Target, a RidA family protein from Bowmanella: MLKWLVASLFCITLGVGECQSAPNAQVIERKHYAPFEQEIGFSMVSRVGDQLYLSGIVGAGGDVAAQLQSCYQTIGEILADYGTDTRAIIRETIYTLDMEALKKAQDLRKTFFTHGSYPSATWVQVERLYSEELLIEVEVQVLLAEKGEN

Starting design, an 82-residue minibinder: RFKEDFIESLRNQGFDDIAEVADEYFDAAEEAESEEEFVEALKELIDYLRSKSPKALNMFIMFLIFELPDDERPIREAVIRS

A model of the two together, with the target as the first chain:
Amino acid sequence: MLKWLVASLFCITLGVGECQSAPNAQVIERKHYAPFEQEIGFSMVSRVGDQLYLSGIVGAGGDVAAQLQSCYQTIGEILADYGTDTRAIIRETIYTLDMEALKKAQDLRKTFFTHGSYPSATWVQVERLYSEELLIEVEVQVLLAEKGEN
Amino acid sequence: RFKEDFIESLRNQGFDDIAEVADEYFDAAEEAESEEEFVEALKELIDYLRSKSPKALNMFIMFLIFELPDDERPIREAVIRS
């Protein structure tokens, strides 16, 4: 008496499923140096893809030129952490209490941009910065080199 | 308290050696017998930070602005304008 054997088997082997994640949402990466940034409500650096947005940078020194140099030394160190330098700055905004002092510091400012790669720039005189001892504040936007740049 | 917040922030950013030296400058400032001696100790800290890391200097400036009490404004100005 033949036993009934179920010969119907076909397994569909699950191969590699095609899974594609759509890169349609940008992630904002924020860098903080100190707890007061969260308490006050700002981030020193915000990164979206290849763009960096820095909070206004302040500096120490007795005059506009000294504070300007302090600002750009700080900016330079921050940019180095992202593998770049001031050539990558695409936008500079300088806020100062003394436009004539800033104009006199123009040659100093140019030394921060090696090879003459100058950003789009706005310089404006204001009545006051956040704290009274501040004479100048520098805000920059940065475009990092993208993958595959030649 | 101000000192402790700054020193902790330096260590969180990987500035352990700078934090250790900064602590020594703060100890000197705490032993100051006058406002002038206190301000001078902080000016020396500014010079040290400037020589080691502009980021660490900027952190200290920001701590002076945001965490030093409002009645310490003349000290803040003297130090930052140095």

The site included an aromatic-rich patch (target Y33, F36, F42, Y130), a loop of mostly small residues (target V58 to G62) and acidic side chains (target E77, D81, E133). Binder helix 4 made most of the contacts, while helix 1 reached target K31 to A34 and helix 5 lay against target E133. The structures and effects on binding described here came from computation, so they are plausible estimates and not measurements.

Trial 1, Q13->I + I65->W + E77->K, scored far below the starting design. In helix 1, isoleucine lost the glutamine's hydrogen bonds to target K31 and H32. The tryptophan in helix 4 kept the old packing and also reached target V58 and E133, and the lysine in helix 5 still touched target E133. Binder F66 lost target F42, possibly through crowding by the tryptophan, but no substitution could be blamed individually.

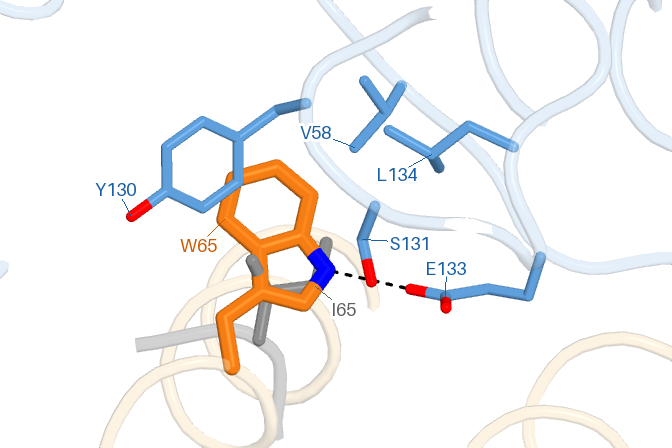
Binder I65->W with target V58, Y130, S131, E133 and L134, showing the old side chain in gray, the new in orange and the target in blue. Each close-up shows one of several predicted models, with close polar atoms joined by dashes; the text counts only contacts that most of the models share.

Trial 2, L57->A + I61->V + E67->D, scored level with the starting design, still the current lead. Shortening the two hydrophobic helix 4 residues removed or loosened their packing around target A60, and the aspartate sat near the like-charged target E39. That packing seemed to contribute little.

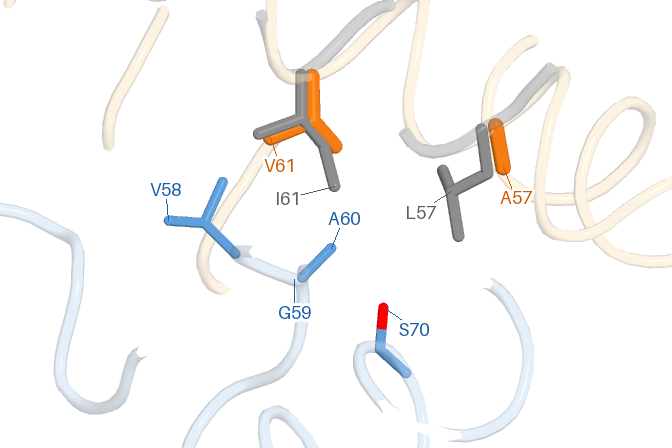
Binder I61->V and L57->A with target V58, G59, A60 and S70.

In trial 3, N58->H left the modelled interface about as good as before. Histidine preserved this helix 4 position's hydrogen bond to the target V58 backbone and its contact with target T74. The ring also reached target M44 and I57, to no evident benefit.

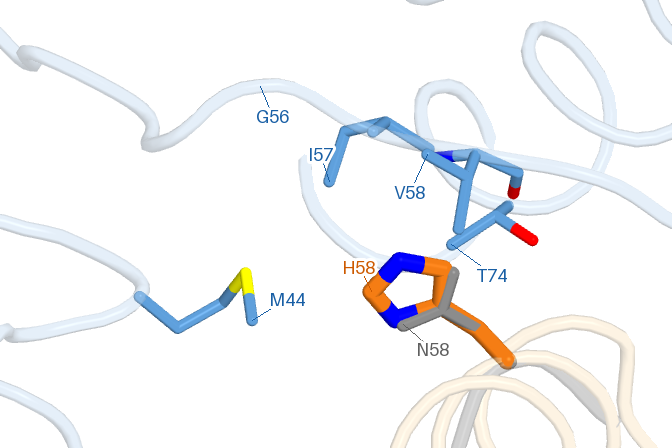
Binder N58->H with target M44, I57, V58 and T74.

Trial 4, K55->R + I65->F + R81->K, was far inferior by the score. Arginine kept the salt bridge to target D81, but lost target I78 and approached the positive target K31. Phenylalanine traded target Y130 for E133. At binder position 81 in helix 5, lysine lost the hydrogen bonds to the target G62 and E133 backbones and the contact with target L135. Any of these could have contributed.

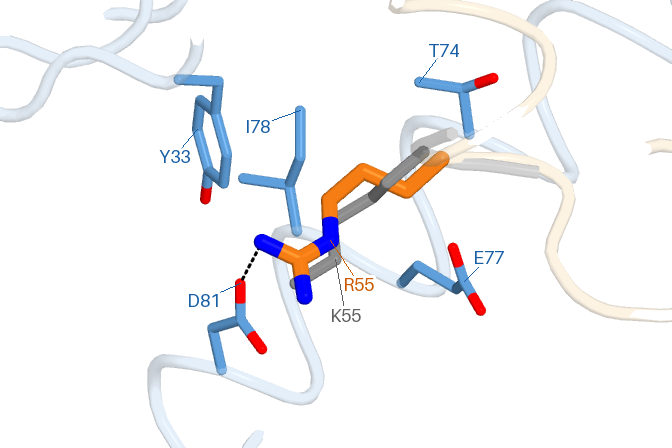
Binder K55->R with target Y33, E77, I78 and D81.

With Q13->R + S53->A + I80->E in trial 5, the modelled interface deteriorated sharply. The original residues had hydrogen-bonded to target K31, H32, E77 and G61. The variant could not be placed reliably, leaving its contacts unknown. Repulsion of arginine by target K31, or of glutamate by target E133, was only a possibility.

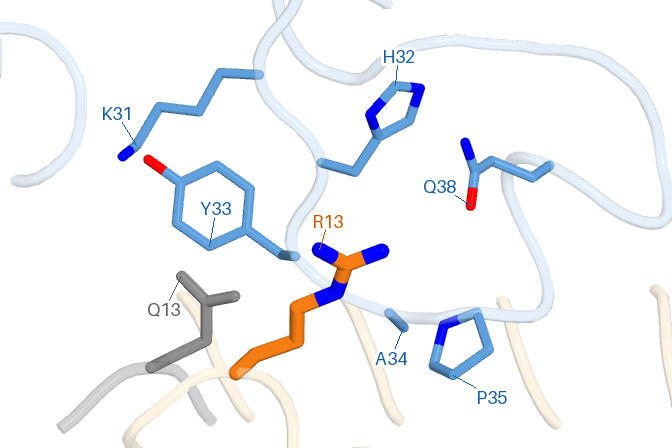
Binder Q13->R with target K31, H32, Y33 and A34.

Trial 6, R50->K + K55->N + I65->F, scored far below the current lead. Again there was no trustworthy arrangement to inspect. Binder R50 in helix 3 had only grazed target A60 and G61, whereas binder K55 had formed a salt bridge to target D81 that neutral asparagine cannot make. As in trials 1 and 4, an aromatic ring replaced binder I65, though never on its own.

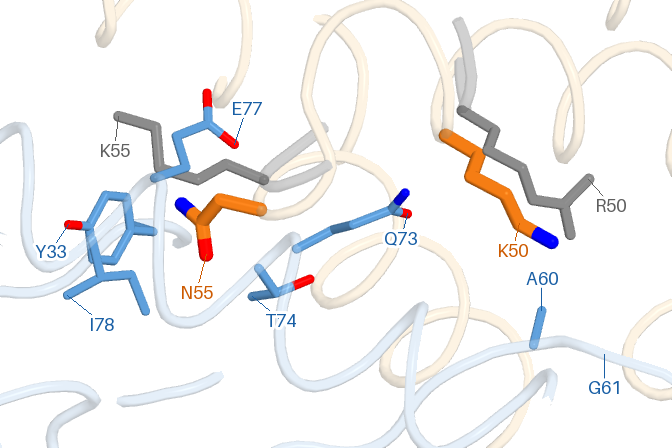
Binder K55->N and R50->K with target Y33, A60, G61, E77 and I78.

E67->Q, in trial 7, was expected neither to help nor to hurt. Both side chains merely brushed target F36 from helix 4, suggesting that this charge mattered little. Binder L57 lost its contact with target A60 without apparent cost.

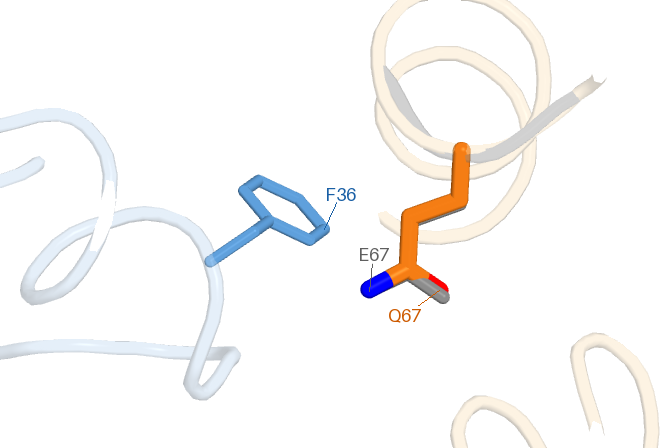
Binder E67->Q with target F36.

Trial 8, F63->L, was inferior to the current lead by the score. Phenylalanine in helix 4 had rested against target A34 and F36, while leucine reached only F36. The hydrogen bonds from binder Q13 to target K31 and from binder N58 to target V58 also disappeared. The broad ring probably helped seat the helix in a way the smaller side chain could not.

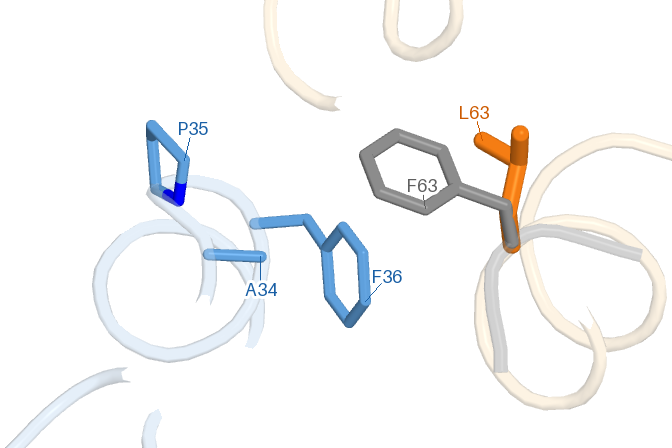
Binder F63->L with target A34, P35 and F36.

In trial 9, Q13->N scored about the same as the current lead. The shorter amide still hydrogen-bonded to target K31 and lay against target Y33. Its bond to the target backbone moved from H32 to Y33, apparently an even exchange.

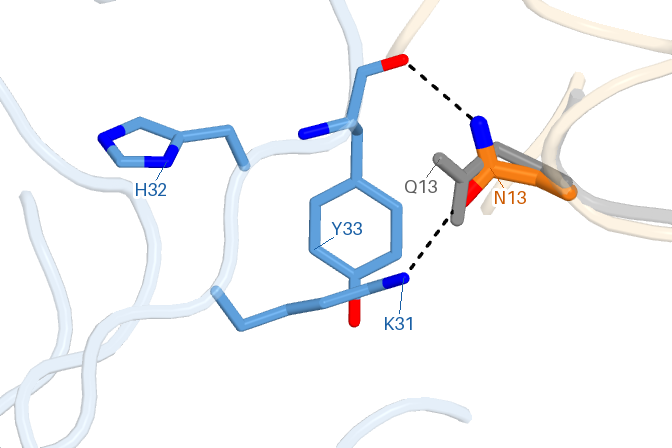
Binder Q13->N with target K31, H32 and Y33.

Trial 10, M59->S + F66->L + R81->E, was expected to hurt binding greatly. In helix 4, serine hardly reached target Y33, where methionine had packed, and leucine kept target F36 and I40 but lost F42 and Y130. Glutamate retained only the main-chain bond to target G62, giving up target E133 and L135. Both thinner hydrophobic packing and an acid near target E133 were plausible causes.

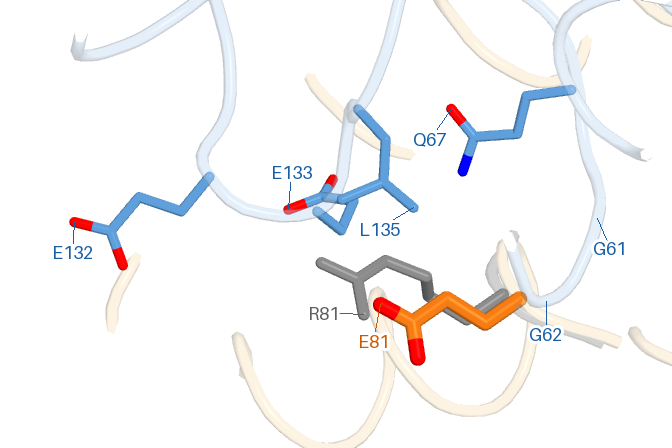
Binder R81->E with target G62, E132, E133 and L135.

Q13->E in trial 11 made no real difference to the score. A salt bridge to target K31 replaced the glutamine's hydrogen bonds, and contact with target Y33 remained, while binder S9 lost target A34. The gain and losses may have balanced.

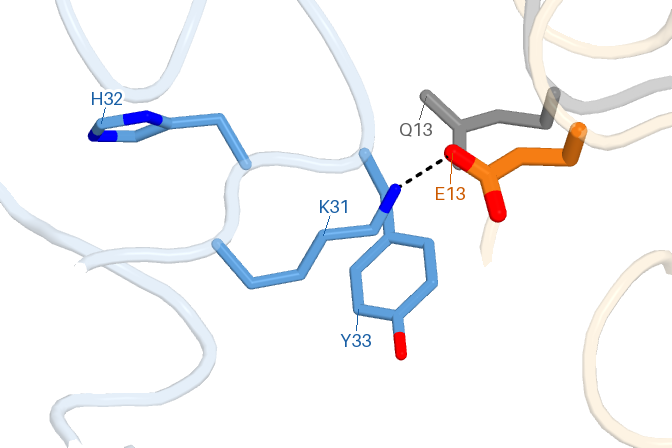
Binder Q13->E with target K31, H32 and Y33.

Trial 12, E77->P, scored on a par with the current lead. Proline often strains a helix, but here in helix 5 it kept contact with target E133 and added E132. Binder R81 gained a hydrogen bond to the target E132 backbone, while binder R76 lost target E133.

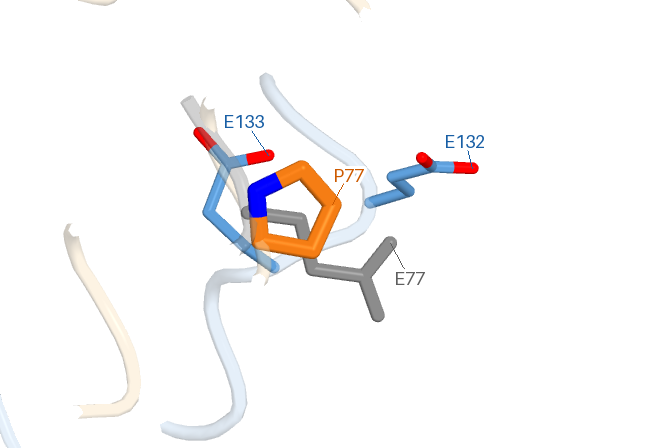
Binder E77->P with target E132 and E133.

With I46->L + K55->R + L57->M in trial 13, the modelled interface neither improved nor deteriorated. Leucine in helix 3 picked up target A60 as methionine left it. Arginine retained the salt bridge to target D81 and the contacts with target Y33 and E77, which made it unlikely to be the sole cause of the drop in trial 4.

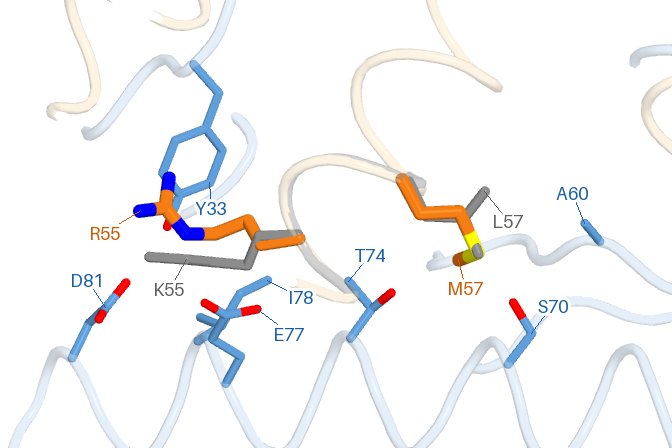
Binder K55->R and L57->M with target Y33, A60, T74, E77 and D81.

Trial 14, F15->H, scored below the current lead. This binder loop residue had only skimmed target E77, and histidine made no lasting contact. Binder Q13 exchanged its bond to target K31 for one to the target Y33 backbone. The contacts explained little, though the more polar ring may have unsettled the binder's own packing.

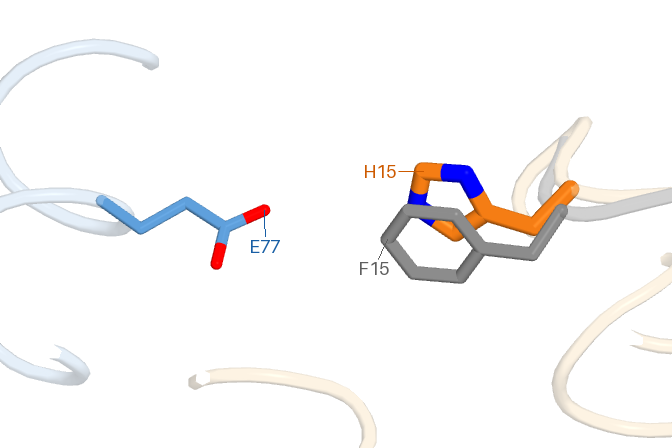
Binder F15->H with target E77.

In trial 15, P54->Y improved the modelled interface, and the variant became the current lead. At the start of helix 4, tyrosine kept the proline's contacts with target Q73 and T74 and extended to target S70. Its backbone gained a hydrogen bond to target E77, and binder R81 added packing against target G62. The benefit may have come from the larger ring or from the backbone NH, which proline lacks.

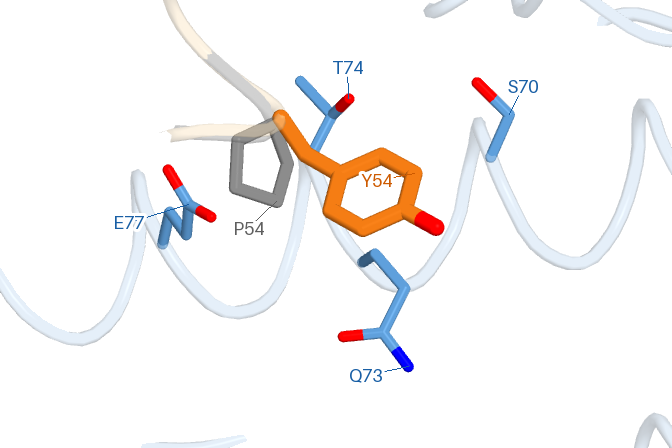
Binder P54->Y with target S70, Q73, T74 and E77.

Trial 16 added Q13->V + M59->Q + R81->E and scored far below the new lead. Valine touched target Y33 but lost the hydrogen bonds, while the new glutamine gained one to the target Y33 backbone. Glutamate again lost target E133 and L135, and binder F63 lost target A34. Every replacement of binder R81 had accompanied a large drop, though always alongside other substitutions.

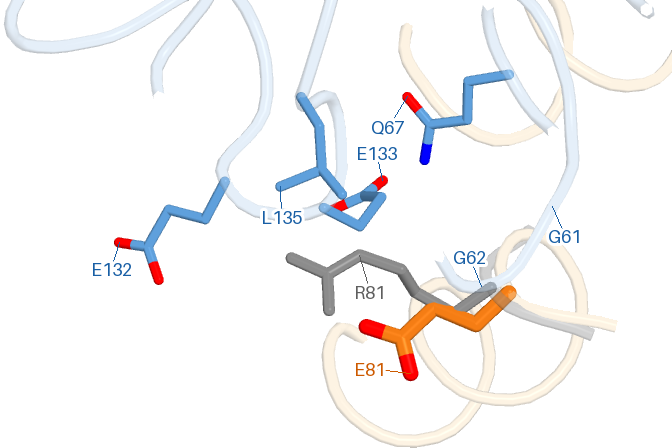
Binder R81->E with target G62, E132, E133 and L135.

K52->N, in trial 17, left the score essentially unchanged. Neither side chain at this helix 3 position made steady contact with the target, which probably explained the indifference.

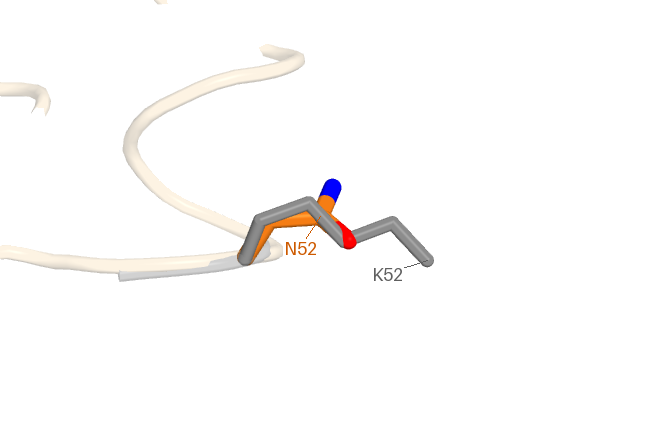
Binder K52->N, with no target residue close enough to be drawn.

Trial 18 repeated Q13->E, now with binder Y54 present, and scored level with the current lead. The salt bridge to target K31 again replaced the hydrogen bonds. Binder S9 lost target A34, and binder Y54 no longer packed against target T74.

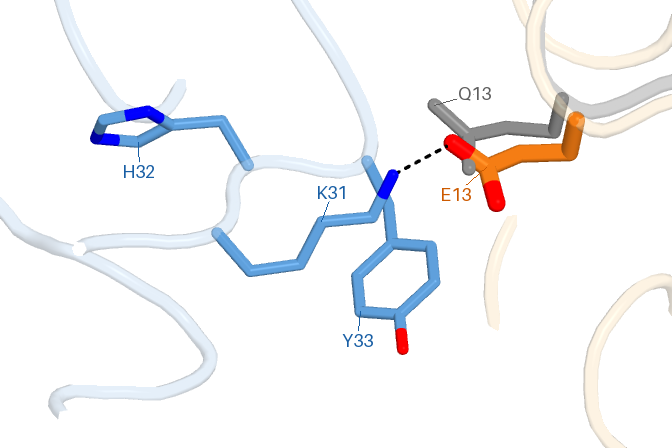
Binder Q13->E with target K31, H32 and Y33.

Trial 19, R1->G + Q13->E + I46->N, was superior by the score and became the current lead. Glutamate paired with target K31, despite lying near the acidic target D81. Binder position 1 made no steady contact before or after, and the asparagine just grazed target A60. Elsewhere, binder D5 and I61 gained target P35 and V58, while binder S9, Y54 and M59 lost packing against target A34, T74 and Y33. Since Q13->E alone had been neutral, the gain presumably needed at least one of the other substitutions, but the contacts did not show how.

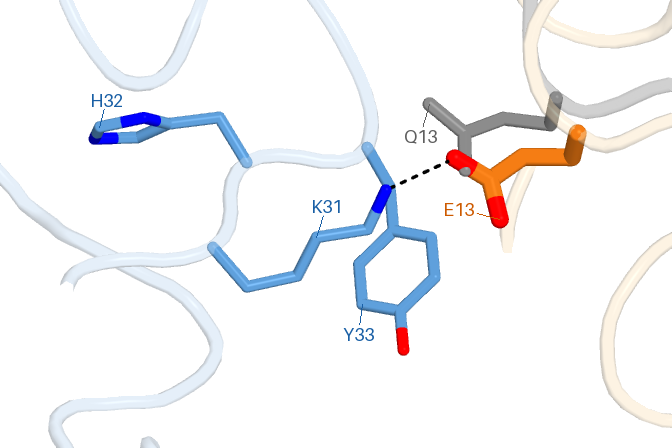
Binder Q13->E with target K31, H32 and Y33.

The best design scored above the start and carried R1->G + Q13->E + I46->N + P54->Y: GFKEDFIESLRNEGFDDIAEVADEYFDAAEEAESEEEFVEALKELNDYLRSKSYKALNMFIMFLIFELPDDERPIREAVIRS

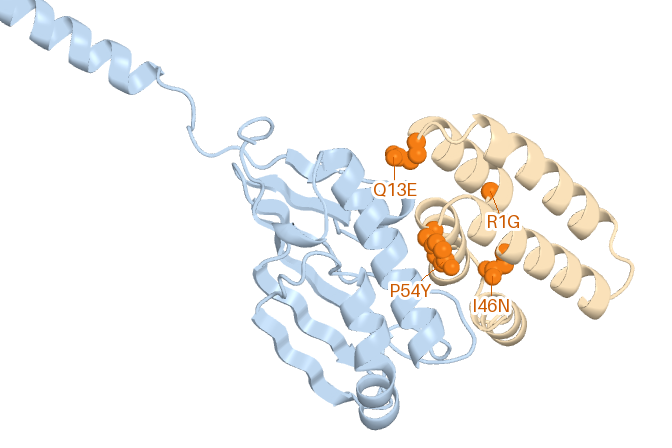
The final complex, with the target in pale blue, the binder in pale orange and side chains that differ from the start as orange spheres.

Overall, the predictions favored an interface carried by binder helix 4. The clearest evidence, from single substitutions, supported tyrosine over proline at binder position 54, against target S70 and Q73, and phenylalanine over leucine at 63, against target A34 and F36. Phenylalanine was also preferred to histidine at binder loop position 15. Combined substitutions suggested, less firmly, keeping binder F66 on the aromatic patch, M59 near target Y33, a positive side chain at 55 for target D81, and binder I80 and R81 against target G61, G62 and E133.

Binder position 13 accepted glutamine, asparagine or glutamate, each a polar partner for target K31, and position 58 accepted asparagine or histidine, each bonding to the target V58 backbone. Binder positions 52, 57, 61 and 67 tolerated the changes tried. The predictions disfavored designs with an aromatic residue at binder position 65, an acid at 80 or 81, lysine at 81, or a hydrophobic or positive residue at 13, although none of these was tested alone.